Substitutions in a minibinder against a ferritin/DPS domain-containing protein

The target was a ferritin/DPS domain-containing protein from Streptomycetaceae.

Target sequence: MNSPMAAESGCDLMKRLAKDLKLSIAKTQEHADQVASRIAELEAQANPDQSQISALKQALEVLRKKIEDERASLSELEDVISENC

Starting binder sequence: NHVPGFRIMRLIYLIVAVFTNKKGEEVSMALFQSKRDPSKFILFIKDKDGADPVTLPASRFDEEFESVLDELGASDDIKAELMKEFREFVEEQ

Structure prediction before any mutation:
């Protein structure tokens, strides 16, 4: 009786997915902030490693695009929840 | 269907499935048509690592969805059931 498959409604599942997506967005934002901080730290060094800085800047752009996409998808999911739950 | 770890629920605006993959892990999915671009469907996938949205074009739904199920480790019998049910849902939208 404790199986999620046996007891969970579609509405409950959507709300759980929205909660998990919100957590994913928060984790990705934290990761992006850490990468940005690492870039600033490297740029402040006496002999900055430009190759590593460039790679981190590219990774940061990827993280920010991921957040943008996740937020758009969350908005779509929240609309479905609002209309049907 | 009495496939262990497999359940599907179809609503007017949403199809939802939960299955156990080949590694014994629970995967939950929800699919709905995008309101902003009706030629696209938004698939939410939830597993142990979190929830990941994937956008699937209606015109290539079968190919794209099957690829997703393969990546998620769906067994052949679960994949066949999911393909059938999700295709029917997409066709009805």
């Amino acid at each position: 009786m404790n199986s999620p498959m046996a007891a969970e409604s579609g509405c409950d599942l959507m709300k759980r997915l929205a909660k998990d997506l919100k957590l994913s967005i928060a984790k990705t934002q934290e990761h992006a902030d850490q990468v940005a901080s690492r870039i600033a730290e490297l740029e402040a060094q006496a002999n900055p490693d430009q190759s590593q800085i460039s790679a981190l800047k590219q990774a940061l752009e990827v993280l920010r695009k991921k957040i943008e996409d996740e937020r758009a998808s969350l908005s779509e999911l929240e609309d479905v929840i609002s209309e049907n739950c | 269907n009495h496939v262990p770890g497999f359940r599907i629920m179809r609503l007017i605006y949403l199809i939802v499935a939960v299955f156990t993959n080949k590694k014994g892990e629970e995967v939950s999915m929800a699919l709905f048509q995008s309101k902003r671009d009706p030629s696209k469907f938004i698939l939410f996938i939830k597993d142990k690592d979190g929830a990941d949205p994937v956008t699937l074009p209606a015109s290539r739904f079968d190919e794209e969805f099957e690829s997703v199920l393969d990546e998620l480790g769906a067994s052949d019998d679960i994949k066949a059931e999911l393909m059938k049910e999700f295709r029917e849902f997409v066709e009805e939208q």

All structures and binding outcomes here were predicted by computation, not measured.

1. The first mutant combined two loop substitutions, G5W and S34H. Binder G5 had no stable target contact, while S34 hydrogen-bonded to target E76. With this pair, predicted binding suffered greatly. No reliable binding mode emerged. Disruption of the E76 bond may have contributed, but the two substitutions were not separated.

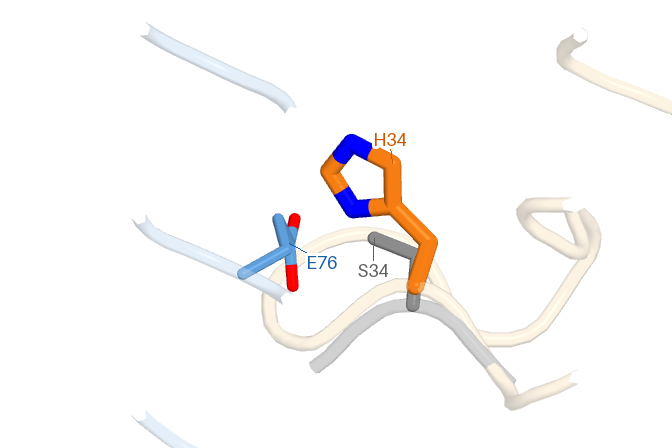
S34H near target E76, overlaid on the earlier pose, with the old side chain gray, the new one orange and target residues blue. Here and below, any dashes link polar atoms that lie close in one sampled model; the description keeps to bonds found in a majority of the models.

2. M9N and K46S altered two binder strands. M9 grazed target E8, S9 and G10, while K46 lay against target L17, formed a salt bridge with D20 and sat near the like-charged R16. The mutant was predicted to engage the target less strongly than the starting design. Its placement was uncertain, so contacts could not explain the loss.

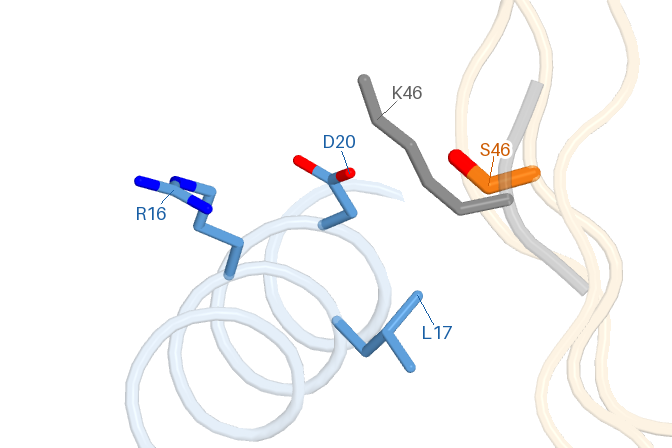
K46S with target R16, L17 and D20.

3. R36W replaced a loop arginine that hydrogen-bonded to target S75 and rested on E76. In silico, affinity declined sharply relative to the starting design. The complex could not be modelled with confidence. A rigid, bulky indole probably suited this polar, acidic patch less than a flexible cation did.

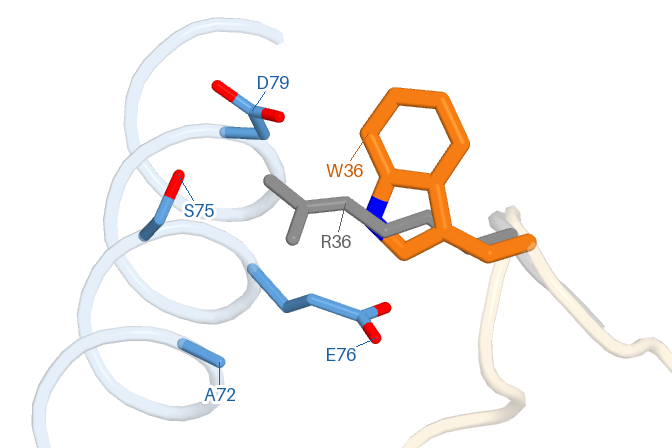
R36W with target A72, S75, E76 and D79.

4. G5R changed the loop glycine that lacked a steady target partner. Once it was in the sequence, expected affinity was essentially unchanged, and the starting design stayed. R5 found no partner either, which probably explained the tolerance. Elsewhere, binder K35 gained contact with target D79 and V80, and binder P53 left target L21.

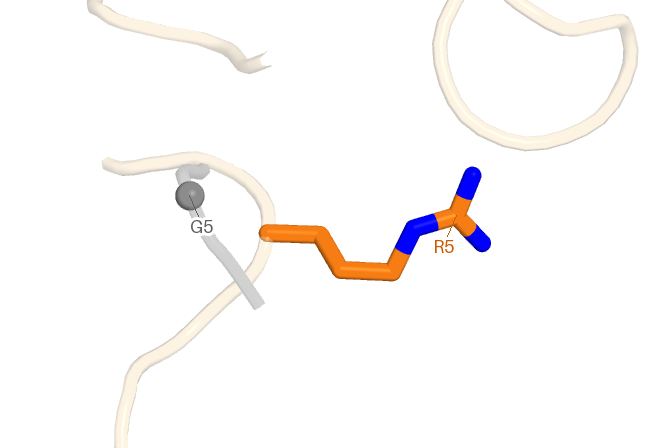
G5R, with the old binder overlaid on the new pose and no target residue near enough to draw.

5. Y13S shortened a loop residue that leaned on target N84. The mutant's predicted affinity for the target decreased. No dependable pose was found, but serine may have offered too little to replace the ring's contact.

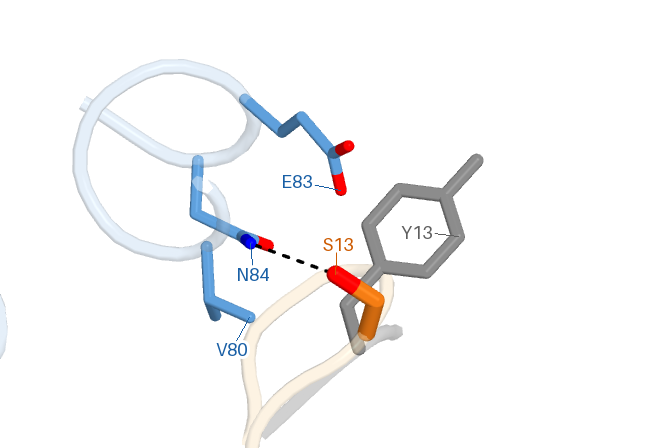
Y13S with target V80, E83 and N84.

6. A30G and F44H were built into neighbouring strands of the starting design. A30 brushed target L17, and F44 covered target L17, L21, S73 and L77. The mutant was by far the weaker binder in the prediction, with no convincing pose. Polar histidine may have been a poor match for the leucines, and glycine may have loosened its strand.

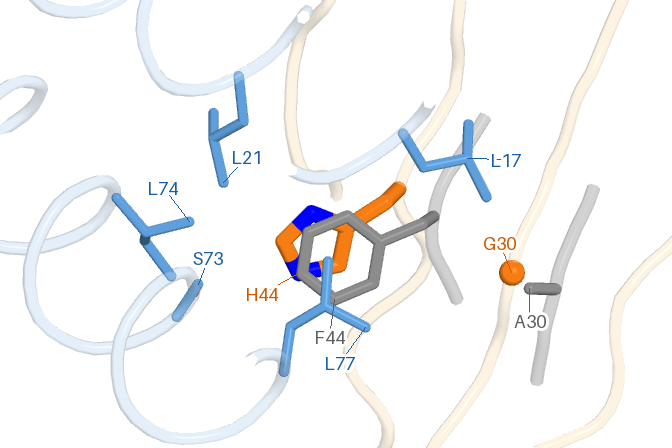
F44H and A30G with target L17, L21, S73, L74 and L77.

7. F44I alone replaced the same phenylalanine over the target's leucine patch. Modelled binding improved, and this became the best design so far. I44 touched target L21, the backbone of binder A51 gained a hydrogen bond to target S24, and binder K46 no longer sat near target R16. A smaller hydrophobic residue, well suited to a strand, perhaps let the sheet settle better against the helices.

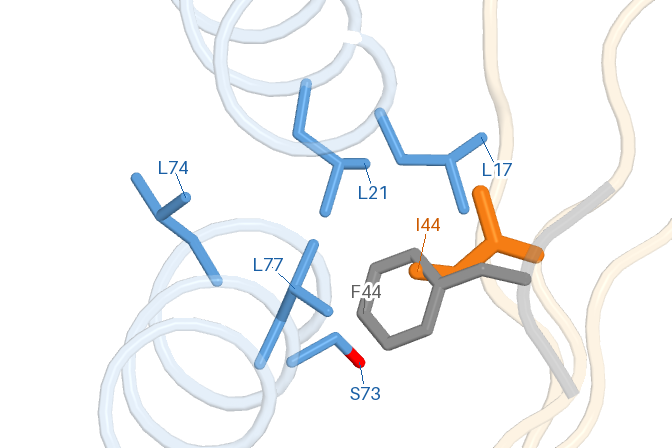
F44I with target L17, L21, S73, L74 and L77.

8. F32Q and P53K were made in the F44I design. Both were strand positions, F32 lying against target E76, L77 and V80, and P53 against target L21, E70 and S73. The mutant was predicted to engage the target far less strongly than the best design so far. It could not be placed reliably. Loss of nonpolar cover over L77 and V80 was a plausible cause, though the lysine could also have mattered.

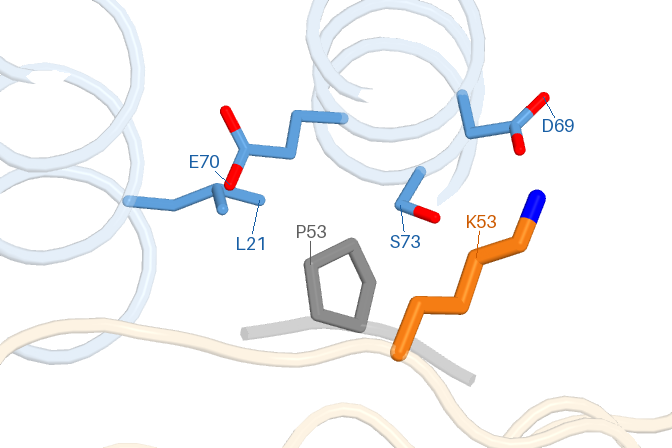
P53K with target L21, D69, E70 and S73.

9. Y13S was next paired with A51K. Y13 contacted target N84, while strand residue A51 nestled against target D20 and L21 and made the backbone bond to S24. Computed affinity declined relative to the best design so far. S13 hydrogen-bonded to N84, but K51 held no lasting contact. Y13S had already been unfavourable alone, so the cost of losing the alanine's contacts remained unclear.

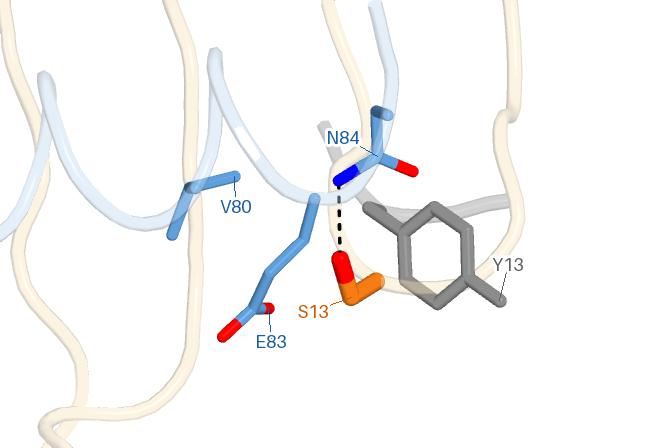
Y13S with target V80, E83 and N84.

10. R36N replaced the loop arginine, which here hydrogen-bonded to target S75 and held E76 through packing, a backbone hydrogen bond and a salt bridge. With R36N in the sequence, expected affinity was lower. N36 still touched and hydrogen-bonded to E76, but the salt bridge and the S75 bond were gone. As with tryptophan, the result suggested that arginine's charge and flexible reach were useful.

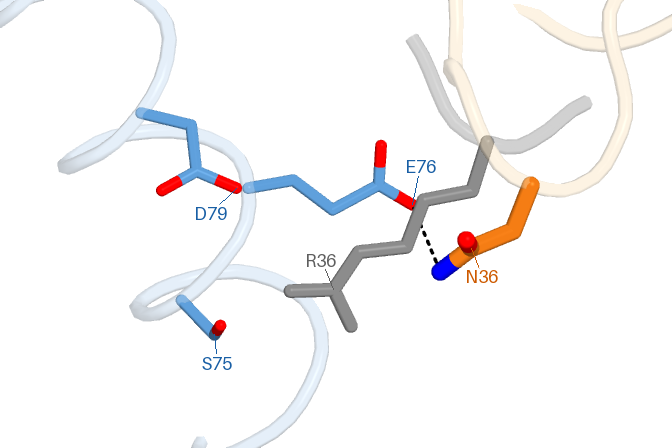
R36N with target S75, E76 and D79.

11. D52S and P53S changed adjacent strand residues. D52 sat near the like-charged target E70, and P53 rested on target L21, E70 and S73. Predicted affinity increased, and both substitutions were carried forward. S52 only skimmed the target, whereas S53 hydrogen-bonded to S73 and made a backbone hydrogen bond with E70. Binder I42 also reached target S73, although binder I44 lost target L21. Relief of charge repulsion and the backbone NH that proline lacks could each have helped.

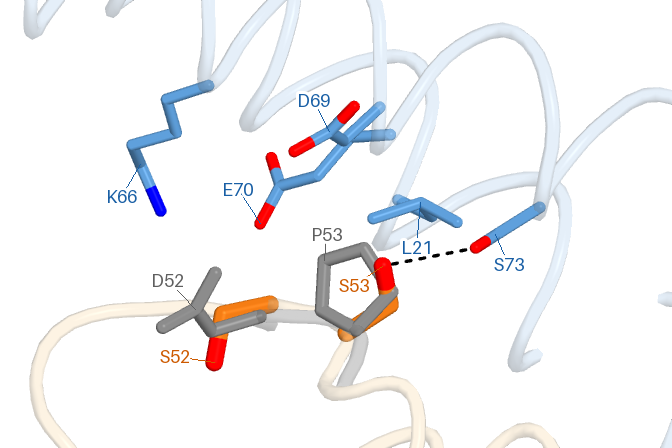
P53S and D52S with target L21, K66, D69, E70 and S73.

12. R7I and A51Q were built into this new design. Strand residue R7 had no steady contact at this stage, while A51 touched target D20 and kept its backbone bond to S24. The mutant was predicted to be much the weaker binder. I7 grazed target S3, and Q51 lay on target D20 and L21 without the S24 bond. The pose shifted, and binder S53 lost its backbone bond to target E70. Glutamine may have been too large for a close approach, although R7I could have shared the blame.

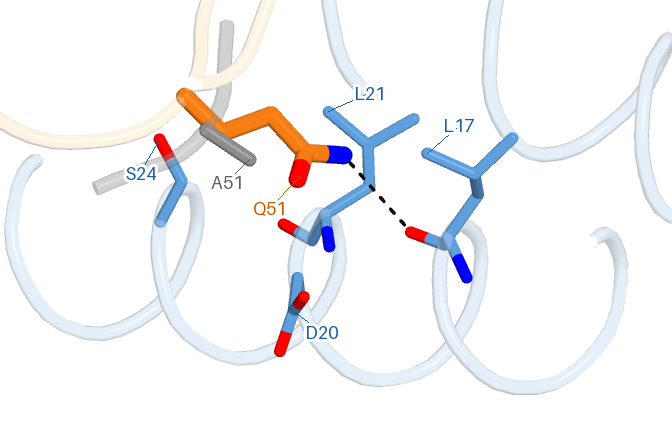
A51Q with target L17, D20, L21 and S24.

13. F32Q and R36M replaced the ring covering target E76, L77 and V80 and the arginine resting on E76. Predicted binding suffered heavily, and no trustworthy pose remained. Both mutants containing F32Q had now fared very poorly, suggesting a need for the ring, but other replacements of R36 had been harmful on their own.

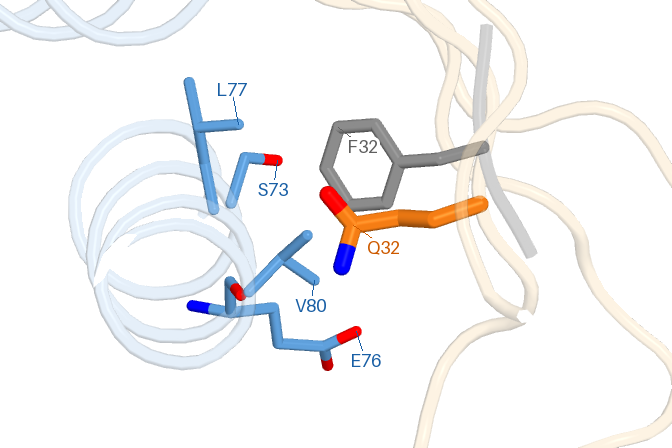
F32Q with target S73, E76, L77 and V80.

14. I12K and Y13D put charges into a binder loop. I12 had no persistent contact, and Y13 lay across target M14, V80 and N84. In the model, the mutant engaged the target more strongly than the best design so far, and it took that place. K12 grazed N84, and D13 hydrogen-bonded to it despite the nearby negative charge of target E83. Binder L11 and L14 gained contact with target M14 and V80, respectively. The leucines seemed to take over the tyrosine's packing, though neither substitution could be credited alone.

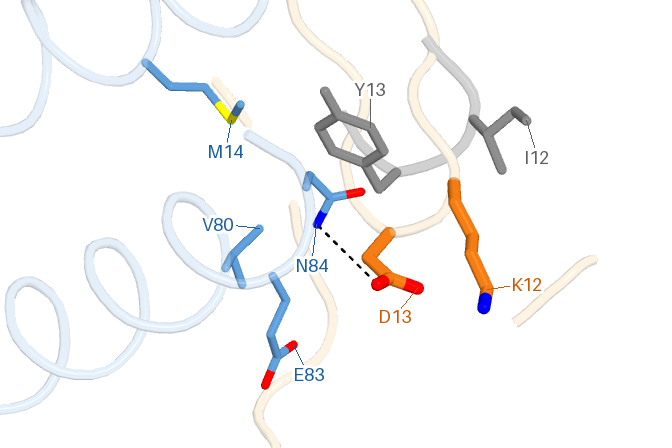
Y13D and I12K with target M14, V80, E83 and N84.

15. L14A trimmed the loop leucine that contacted target M14 and V80. In silico, affinity improved over the best design so far, and the substitution was kept. A14 scarcely reached either residue, but binder K12 gained a backbone hydrogen bond to target N84, and binder V16 and V18 gained packing on target M14 and L13, respectively. Removing bulk probably let the neighbouring residues fit more closely.

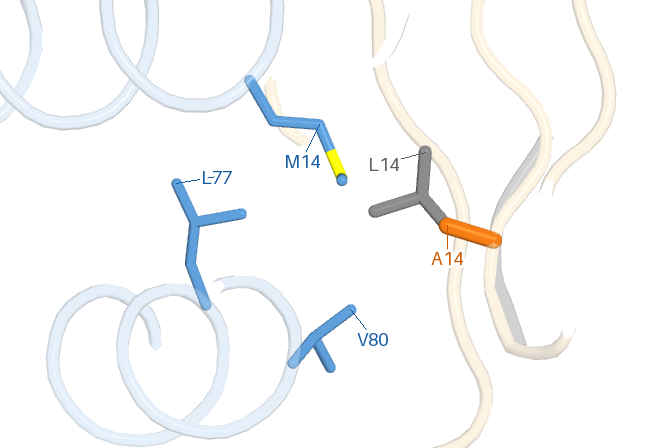
L14A with target M14, L77 and V80.

16. S53Q lengthened the strand residue that hydrogen-bonded to target S73 and made a backbone bond with E70. Once it was in place, expected affinity was about the same, and serine was retained. Q53 kept a bond to S73 and lay along target D69, E70 and S73. The added packing may have offset the lost backbone bond.

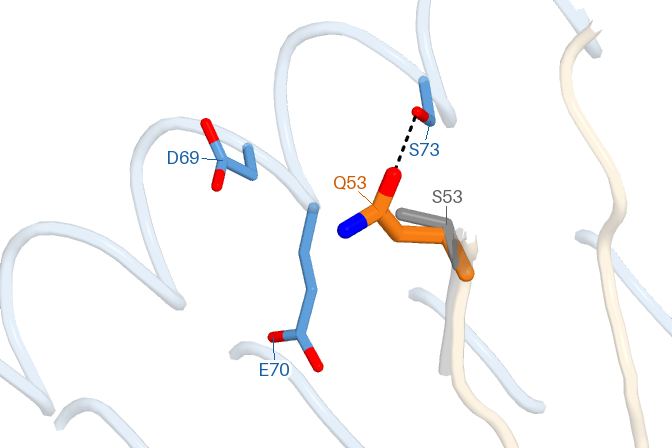
S53Q with target D69, E70 and S73.

17. K46S alone replaced the strand lysine, which by now only rested against target D20. Predicted affinity was roughly maintained, and lysine stayed. S46 touched D20 and hydrogen-bonded to it, apparently an adequate exchange. This pointed toward M9N as the problem in the second mutant, although K46 had formed a salt bridge in that earlier background.

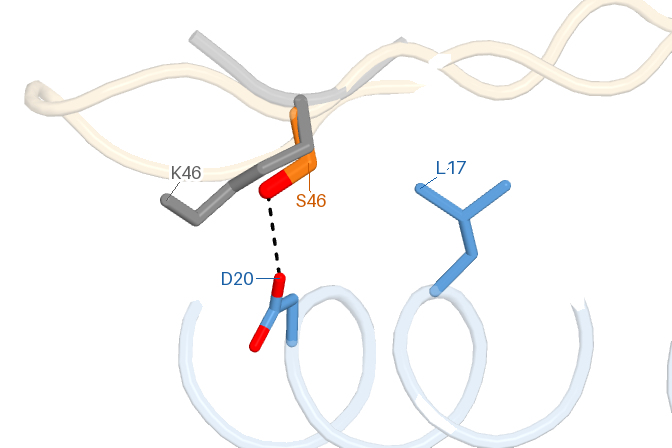
K46S with target L17 and D20.

The best design overall was mutant 15, which carried I12K, Y13D, L14A, F44I, D52S and P53S. It was predicted to bind far better than the start, and its interface was modelled with confidence.

Final binder sequence: NHVPGFRIMRLKDAIVAVFTNKKGEEVSMALFQSKRDPSKFILIIKDKDGASSVTLPASRFDEEFESVLDELGASDDIKAELMKEFREFVEEQ

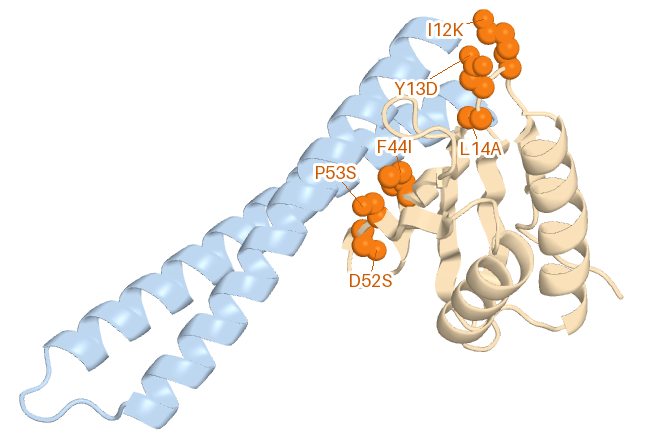
The final complex, with the target pale blue, the binder pale orange and side chains that differ from the start as orange spheres.

The predictions favoured a binder sheet with well-fitted nonpolar side chains against the target's helices. Binder F32 covered target L77 and V80, and binder I44, preferred over phenylalanine, met target L17, L21 and L77. Binder M9, L11, V16 and V18 lined the patch formed by target G10, L13 and M14. Small residues also had a place: alanine beat leucine at binder position 14, and binder A51 sat close enough for a backbone bond to target S24.

Around this core, the predictions favoured polar partners. Binder S34, K35 and R36 gathered at target E76, with K35 also bridging to target E83. Binder K12 and D13 bonded to target N84, and serines at binder positions 52 and 53 faced target E70 and S73. Arginine at binder position 5, serine at 46 and glutamine at 53 were tolerated.

The predictions argued against replacing binder R36 and against serine at position 13. They also disfavoured polar residues at binder positions 32 and 44, long side chains at 51, and M9N and S34H, although that evidence came only from paired substitutions.